# Side-chain swaps in a minibinder against ClpC1

The target is the ATP-dependent Clp protease ATP-binding subunit ClpC1 from Streptomycetaceae, possibly a single domain of it: MFEFFTDRARHAVTLAQDEAIALGHDFIGTEHLLLGLAGTDRSTAGEVLRKQGVEQARIRQETLRILEAAGVATTGGQGAKDALSSLGIDVEEIQRKADDNFGPGAFQYPRPTYTQDATKALEQTLSEAHALGHDRFGTEHILLGLLAAGEGRGLDVLNALEVDRAGLREAVLARVAGGAS

The starting binder has 63 residues: MRKLLTFKEFKKEFKAFFKEVAGTIDNLPDDNEEYEILYDFYVEVFDDGPDLREFLIYSLIFL

Predicted complex (target, then binder):
């Protein structure tokens, strides 16, 4: 197929989806992308975050705090499946076809939808890679895209954890210059 | 409200989206086969799945 994203970048995006589902959210925000990045072992983004003291557990705790304060409800994925089935939609057949096309677990159906901020962060991933002259998109580009998007609860989490976002960007760029991925 | 694209329209939107965010289409395949596989899935999930832009992002990441 197209093969633009590295395996670790795909894993980070899949893990973001899994984190949203596990938290009972019907959306994938930049906070979930940040969780996926932090949870992707031996990745450029994960290593940079860890060295800044931004561990996945800390991100998850702060994410829950911010969402609870905002009154964000949890709906769970089973309710969505039940609603679709009541409309006559064969959820399991669509899931099977999604697995056949994208690989197991890559596209969950029914799935949380990306927020506008998360969509922008992923679009900025491609723009950041292009600006660097890169034709493969790694976890570093996802993190750069999240920072470049400028808005979203993922950035609110970083602010609450007192992370220097400019320093984080510089740390990513330094590792890219050293040939990391 | 939202309108199901034809294959030709879908392919055009895919390339336009990629050019918009990456600045070039040099990395995109010329072959219709990869776009046809993707289009068939787009049609299947159109009514209940992601909007077009989100679908295109998924396609770039996982294909």
């Amino acid at each position: 197929m197209f093969e633009f994203f590295t395996d670790r970048a795909r894993h980070a995006v899949t893990l973001a989806q899994d984190e949203a589902i596990a938290l009972g959210h019907d959306f994938i925000g930049t906070e979930h992308l940040l969780l996926g990045l932090a949870g992707t072992d031996r990745s450029t983004a994960g290593e940079v975050l860890r060295k800044q003291g931004v561990e996945q557990a800390r991100i998850r705790q702060e994410t829950l705090r911010i969402l609870e304060a905002a009154g964000v409800a949890t709906t769970g994925g089973q309710g969505a499946k039940d609603a679709l089935s009541s409309l006559g939609i064969d959820v399991e057949e669509i899931q099977r076809k999604a697995d056949d096309n994208f690989g197991p677990g890559a596209f969950q159906y029914p799935r949380p939808t990306y927020t506008q901020d998360a969509t922008k962060a992923l679009e900025q991933t491609l723009s950041e890679a292009h600006a660097l002259g890169h034709d493969r998109f790694g976890t570093e580009h996802i993190l750069l895209g999240l920072l470049a998007a400028g808005e979203g609860r993922g950035l609110d989490v970083l602010n609450a954890l007192e992370v220097d976002r400019a320093g984080l960007r510089e740390a990513v760029l330094a590792r890219v210059a050293g040939g990391a991925s | 409200m939202r309108k199901l694209l034809t294959f030709k329209e879908f392919k055009k939107e895919f390339k336009a989206f990629f050019k918009e965010v990456a600045g070039t289409i040099d990395n995109l395949p010329d072959d219709n086969e990869e776009y046809e596989i993707l289009y068939d899935f787009y049609v299947e999930v159109f009514d209940d799945g992601p909007d077009l832009r989100e679908f295109l992002i998924y396609s770039l990441i996982f294909l």

The site combines target helices, carrying Arg10, Val13, Leu122, Glu123 and Leu126, with target loops, carrying Phe2, Phe4, Phe5, Arg111 and Tyr114. The binder meets it with three helices and adjoining loops.

All structures and binding changes here are computed predictions, not laboratory measurements. Each design is made from and compared with the template, the best design so far, which at first is the starting binder.

## F18D, E34M and I61G

What happens when each binder helix takes one of these swaps? Predicted affinity falls sharply. In the template, Phe18 rests against target Phe4 and Leu126, Glu34 against target Met1, and Ile61 among target Phe5, Arg10, Val13 and Leu122. The new design has no reliable placement. A charge at 18 and a missing side chain at 61 plausibly spoil hydrophobic packing, but no single swap can be blamed.

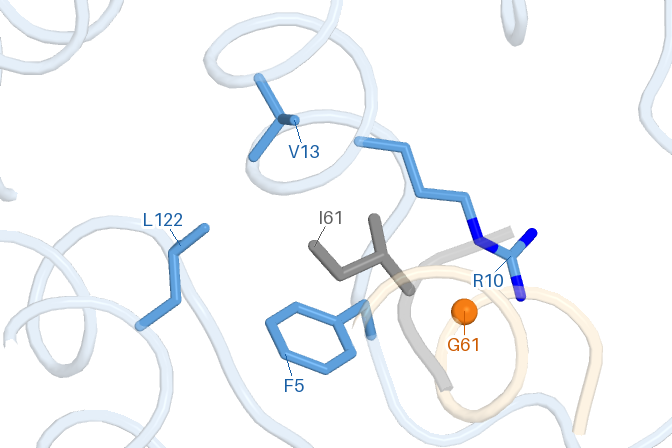
I61G overlaid on the template's pose, with the old side chain gray, the new residue orange, and target Phe5, Arg10, Val13 and Leu122 blue. In every panel, a dashed line is a polar contact in that particular model; the text follows the consensus of the predictions, so the two can differ.

## Y35V

Does it matter if Tyr35 in binder helix 2 shrinks to valine? Predicted affinity holds about level, and the template stays. Tyrosine touches target Phe2, whereas valine finds no steady partner, so that contact appears dispensable.

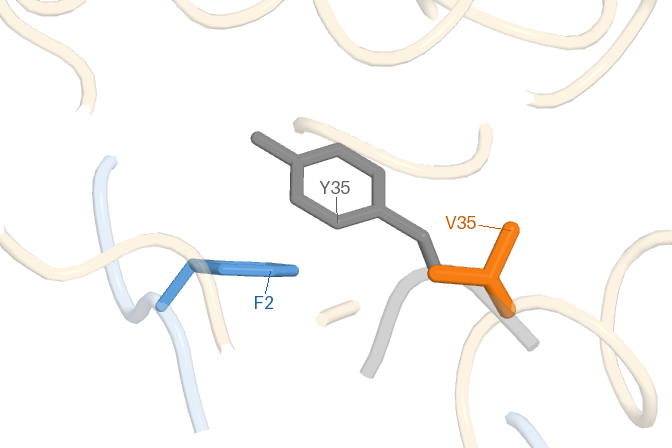
Y35V with target Phe2.

## A22D, N27F and F62Y

How does the binder fare with these swaps in helix 1, the following loop and helix 3? There is a large fall in predicted affinity. Beforehand, Ala22 makes a backbone hydrogen bond to target His130, Asn27 touches target Phe4, and Phe62 lies against target Arg10, Val13, Phe102 and Ala106. Afterwards the binding mode is uncertain. The added charge, ring or hydroxyl could each be responsible.

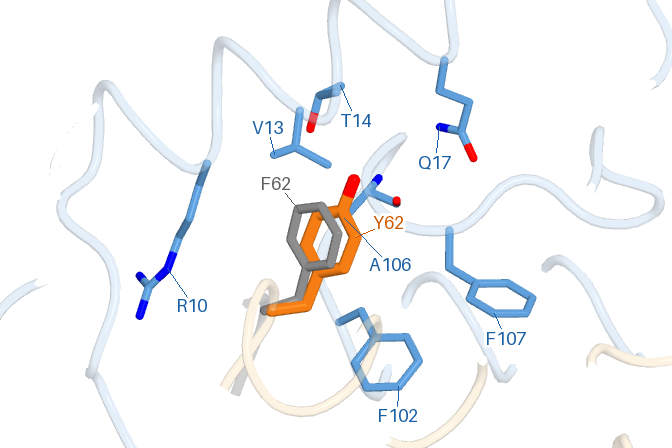
F62Y overlaid on the template's pose, with target residues including Arg10, Val13, Phe102 and Ala106.

## F41V

What follows from trading Phe41 in binder helix 2 for valine? Predicted affinity hardly moves, and the swap is not kept. The ring contacts target Lys97, Ala98, Phe102 and Phe107, while valine reaches only target Asn101. Evidently a side chain can look well packed yet contribute little.

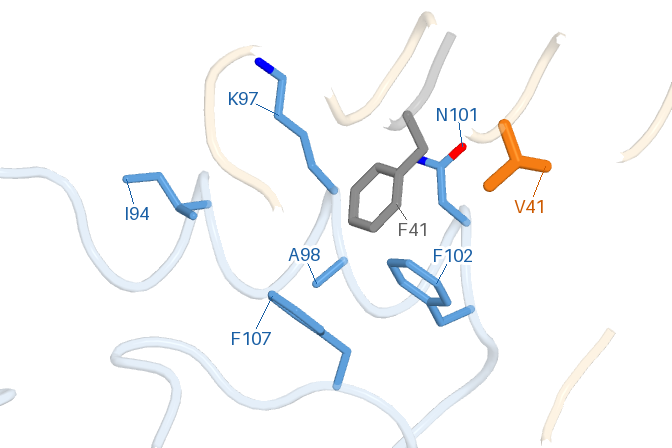
F41V with target residues including Lys97, Ala98, Asn101, Phe102 and Phe107.

## F18I, L28Y and L38K

What if these hydrophobic residues in binder helix 1, the loop and helix 2 change together? Predicted affinity falls. Originally Phe18 meets target Phe4 and Leu126, Leu28 meets target Phe2 and Phe4, and Leu38 grazes target Phe2 and Phe102. The design cannot be placed with confidence. Reshaping the surface that cradles the target's rings may be costly, as may the lysine's charge, but their effects are not separated.

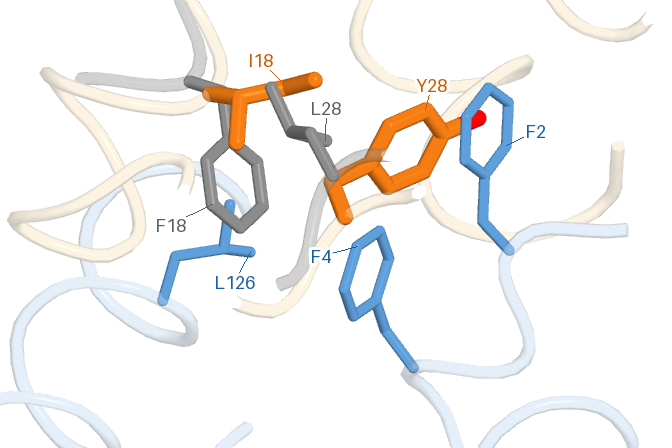
L28Y and F18I overlaid on the template's pose, with target Phe2, Phe4 and Leu126.

## D48Q

How does glutamine compare with Asp48 in binder helix 2? Predicted affinity rises greatly, and this design becomes the template. Aspartate lies against target Leu84 and Ile89, and glutamine keeps only the Ile89 contact. Since no packing is gained, a reasonable inference is that a neutral amide is easier to hold beside hydrophobic residues than a carboxylate, which strongly prefers water.

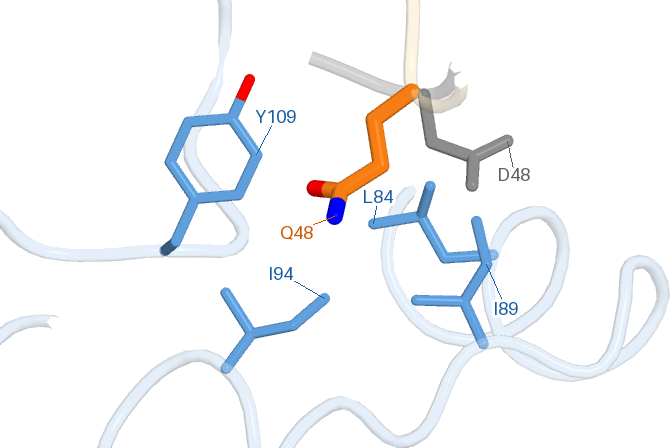
D48Q with target Leu84, Ile89, Ile94 and Tyr109.

## I61Y

What does tyrosine do in place of Ile61 in binder helix 3? It brings a steep fall in predicted affinity. Isoleucine fits among target Phe5, Arg10, Val13 and Leu122, but with tyrosine no dependable complex emerges. This largely hydrophobic pocket probably cannot accommodate a long ring with a polar tip.

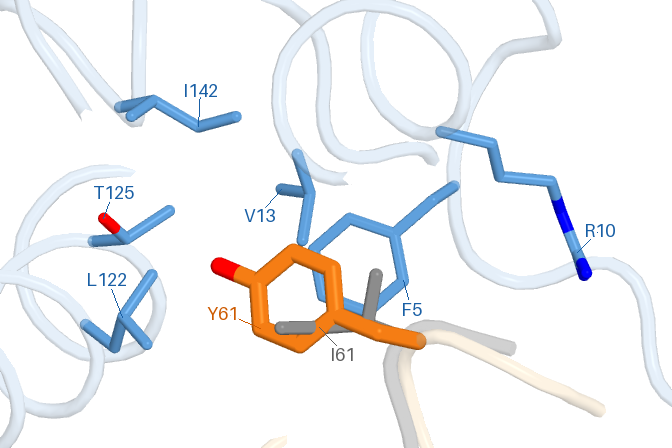
I61Y with target residues including Phe5, Arg10, Val13 and Leu122.

## Q48M

And if the binder's Gln48 becomes methionine? Predicted affinity falls far, so glutamine stays. Methionine retains the contact with target Ile89 and adds target Tyr109, while binder Phe18 loses target Leu126. That distant loss may matter, though the contacts offer no clear explanation. Because methionine is also neutral, removing charge cannot be glutamine's whole advantage.

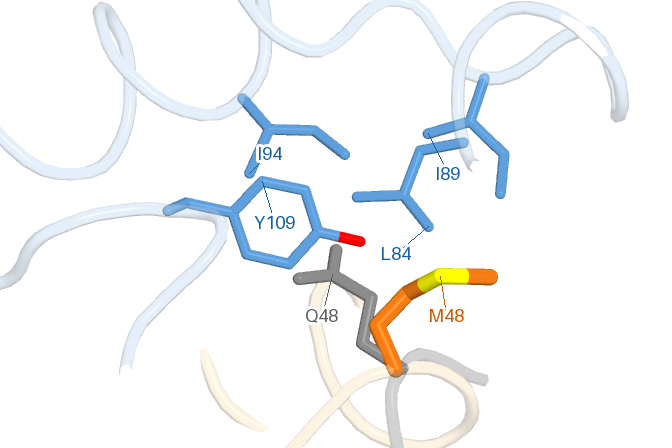
Q48M with target Leu84, Ile89, Ile94 and Tyr109.

## L60Y

What comes of swapping Leu60 in binder helix 3 for tyrosine? Predicted affinity falls heavily. Leucine sits against target Phe4, and the tyrosine design has no trustworthy pose to compare. The larger, more polar side chain may crowd this part of the interface.

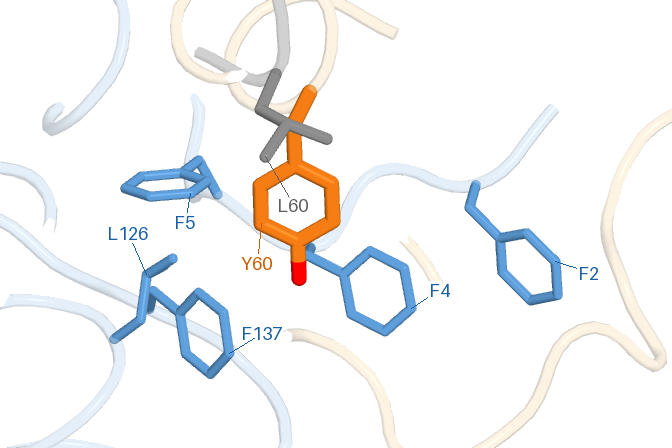
L60Y with target Phe2, Phe4, Phe5, Leu126 and Phe137.

## F17W

How does tryptophan fare in place of Phe17 in binder helix 1? A large rise in predicted affinity makes this the new template. Phenylalanine merely leans on target Glu123, whereas tryptophan forms a hydrogen bond with it. The indole NH offers the carboxylate a donor that phenylalanine lacks, a likely source of the gain. Binder Leu60 also picks up target Phe2, Phe5 and Leu126, suggesting closer seating.

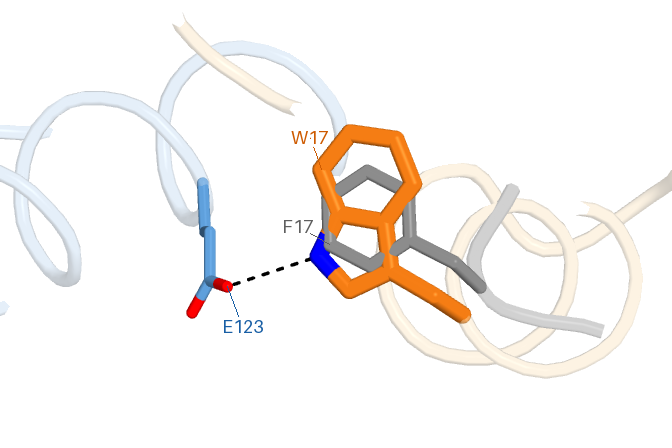
F17W with target Glu123.

## F41R

What does a positive charge do at binder position 41? Predicted affinity is essentially unchanged, and the template stands. Phenylalanine here touches target Ala98, Phe102 and Phe107, and arginine keeps only the last. As with valine, the ring seems unnecessary.

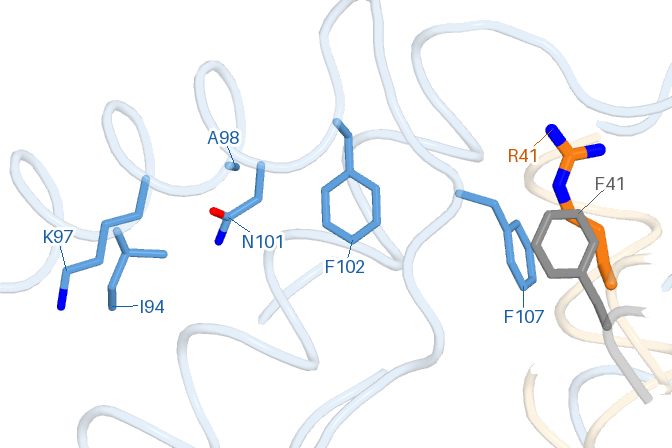
F41R with target residues including Ala98, Phe102 and Phe107.

## L38A, F41E and S59A

What results from alanine and glutamate in binder helix 2, plus alanine in helix 3? Predicted affinity rises, and all three swaps enter the template. Position 38 only brushes target Phe2, before and after. Glu41 gives up the ring's contacts with target Ala98, Phe102 and Phe107, and position 59 exchanges target Phe107 for a light touch on target Phe2.

Elsewhere, binder Ile57 gains target Phe5. The binder may be settling away from one aromatic patch and toward another, but no individual swap can take the credit.

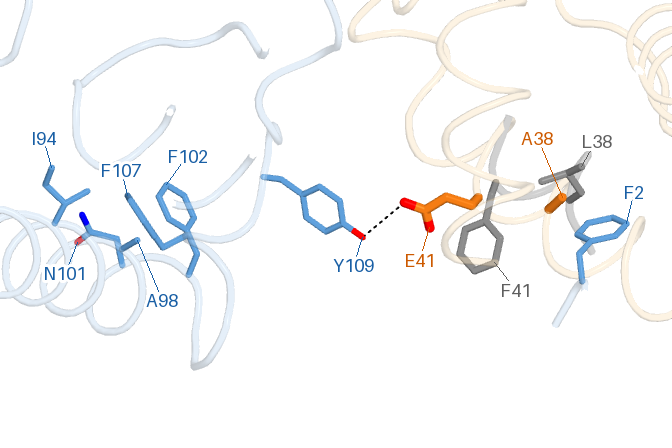
F41E and L38A with target residues including Phe2, Ala98, Phe102 and Phe107.

## R53K, A59G and L60Y

How do these three swaps in binder helix 3 play out? Predicted affinity falls a long way. Lys53 preserves arginine's salt bridge to target Glu123, and Gly59 loses alanine's faint contact with target Phe2. Tyr60 keeps target Phe5, reaches target Phe137 and hydrogen-bonds to the backbone of target Leu122, but abandons leucine's contacts with target Phe2, Phe4 and Leu126.

L60Y is the leading suspect, given its earlier result alone, although glycine may also loosen the helix.

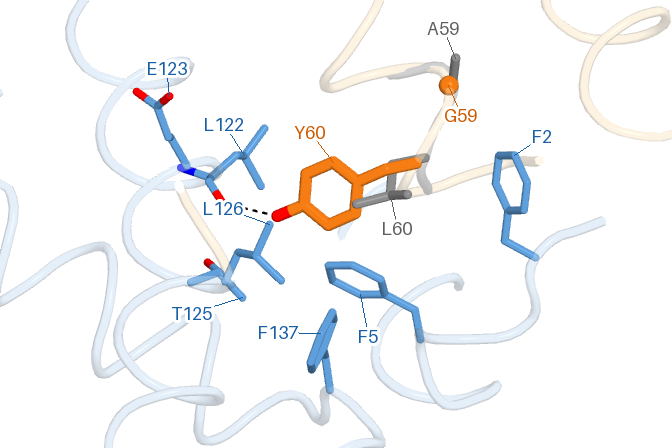
L60Y and A59G with target residues including Phe2, Phe5, Leu122, Leu126 and Phe137.

## A38I

What if Ala38 in binder helix 2 grows to isoleucine? Predicted affinity stays about the same, so alanine remains. A glancing contact with target Phe2 becomes proper packing, while binder Ile57 loses target Phe5. These changes may offset each other.

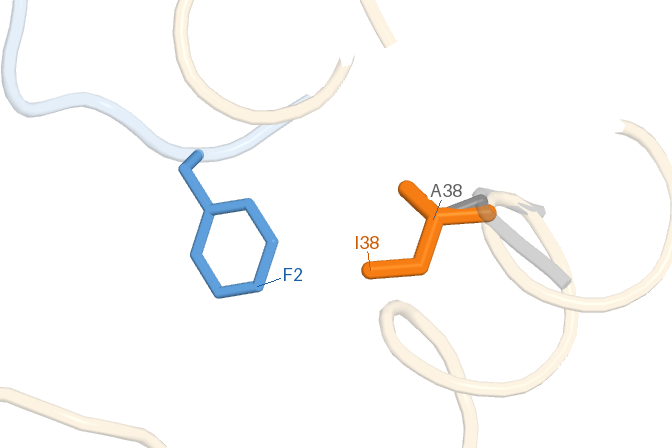
A38I with target Phe2.

## A22T

Does threonine in place of Ala22 in binder helix 1 make a difference? Predicted affinity shows little change, and the template is retained. Both residues touch target Leu126 and make a backbone hydrogen bond to target His130. Threonine also packs against that histidine, but binder Val21 loses its backbone-to-backbone bond with target Ser127, perhaps cancelling any benefit.

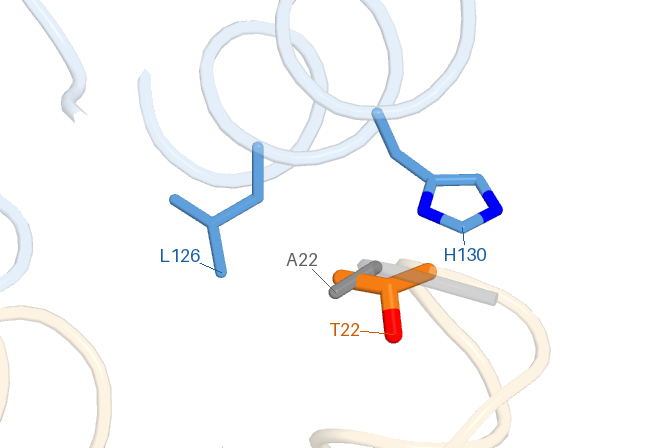
A22T with target Leu126 and His130.

## N27I

How does isoleucine compare with Asn27 in the binder's loop? The two are about even in predicted affinity, and asparagine stays. Both lie against target Phe4, but only asparagine hydrogen-bonds to target Asp135. That bond seems to add little, possibly because water can replace it.

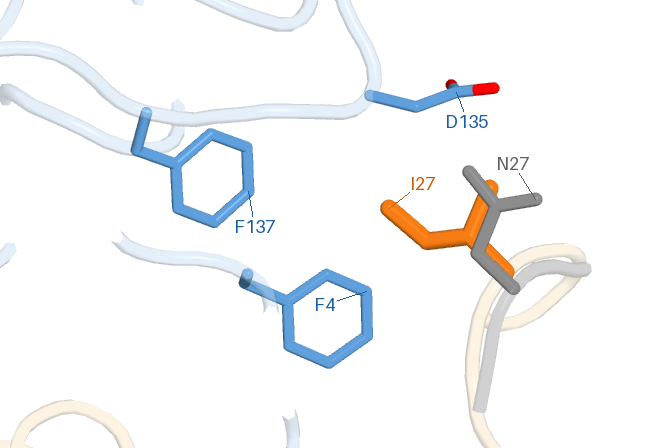
N27I with target Phe4, Asp135 and Phe137.

## A22S

What about serine at binder position 22? Predicted affinity remains roughly steady, and the swap is not carried forward. Serine keeps alanine's contact with target Leu126 but lacks the backbone bond to target His130, which binder Thr24 now touches. Taken with threonine, this suggests that several small residues fit here.

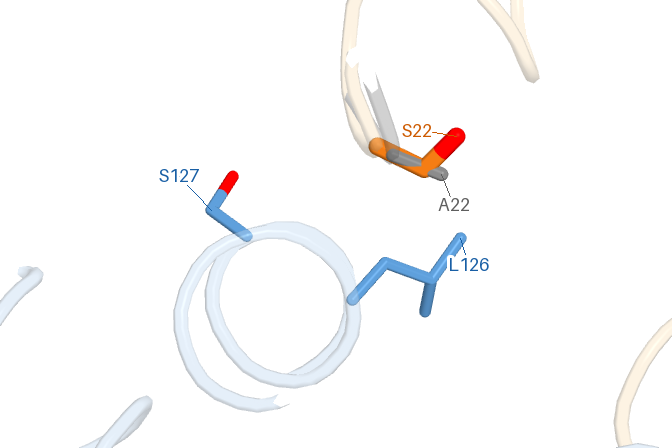
A22S with target Leu126 and Ser127.

## F17W, L38A, F41E, D48Q and S59A together

The best design overall carries these five swaps: MRKLLTFKEFKKEFKAWFKEVAGTIDNLPDDNEEYEIAYDEYVEVFDQGPDLREFLIYALIFL

Its predicted affinity is far above the starting binder's, and its interface is modelled with confidence.

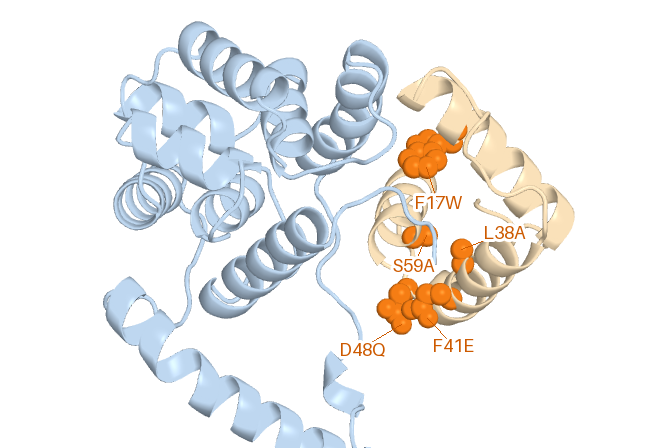
The whole final complex, with the target pale blue, the binder pale orange and the side chains that differ from the start as orange spheres.

## What this target wants from a binder

The predictions favor a closely fitted hydrophobic surface over target Phe2, Phe4, Phe5, Val13, Leu122 and Leu126. The clearest evidence is for the binder's aliphatic Leu60 and Ile61, since tyrosine at either sharply lowers predicted affinity. Binder Phe18, Leu28 and Phe62 also look worth preserving, though they are changed only in combinations. Binder Ile57 packs here too but is untested.

Around that core, the predictions favor specific polar chemistry: tryptophan at binder position 17 to donate a hydrogen bond to target Glu123, and glutamine at 48 over aspartate or methionine. Salt bridges from binder Arg53 to target Glu123 and from binder Glu54 to target Arg111 appear in the best design, but their value is not isolated.

Binder positions 22, 27, 35, 38 and 41 each tolerate some variation, with small residues serving at 22 and no ring needed at 35 or 41. The predictions argue against bulky polar rings at 60 and 61 and, less certainly, against putting charge or glycine into the hydrophobic core.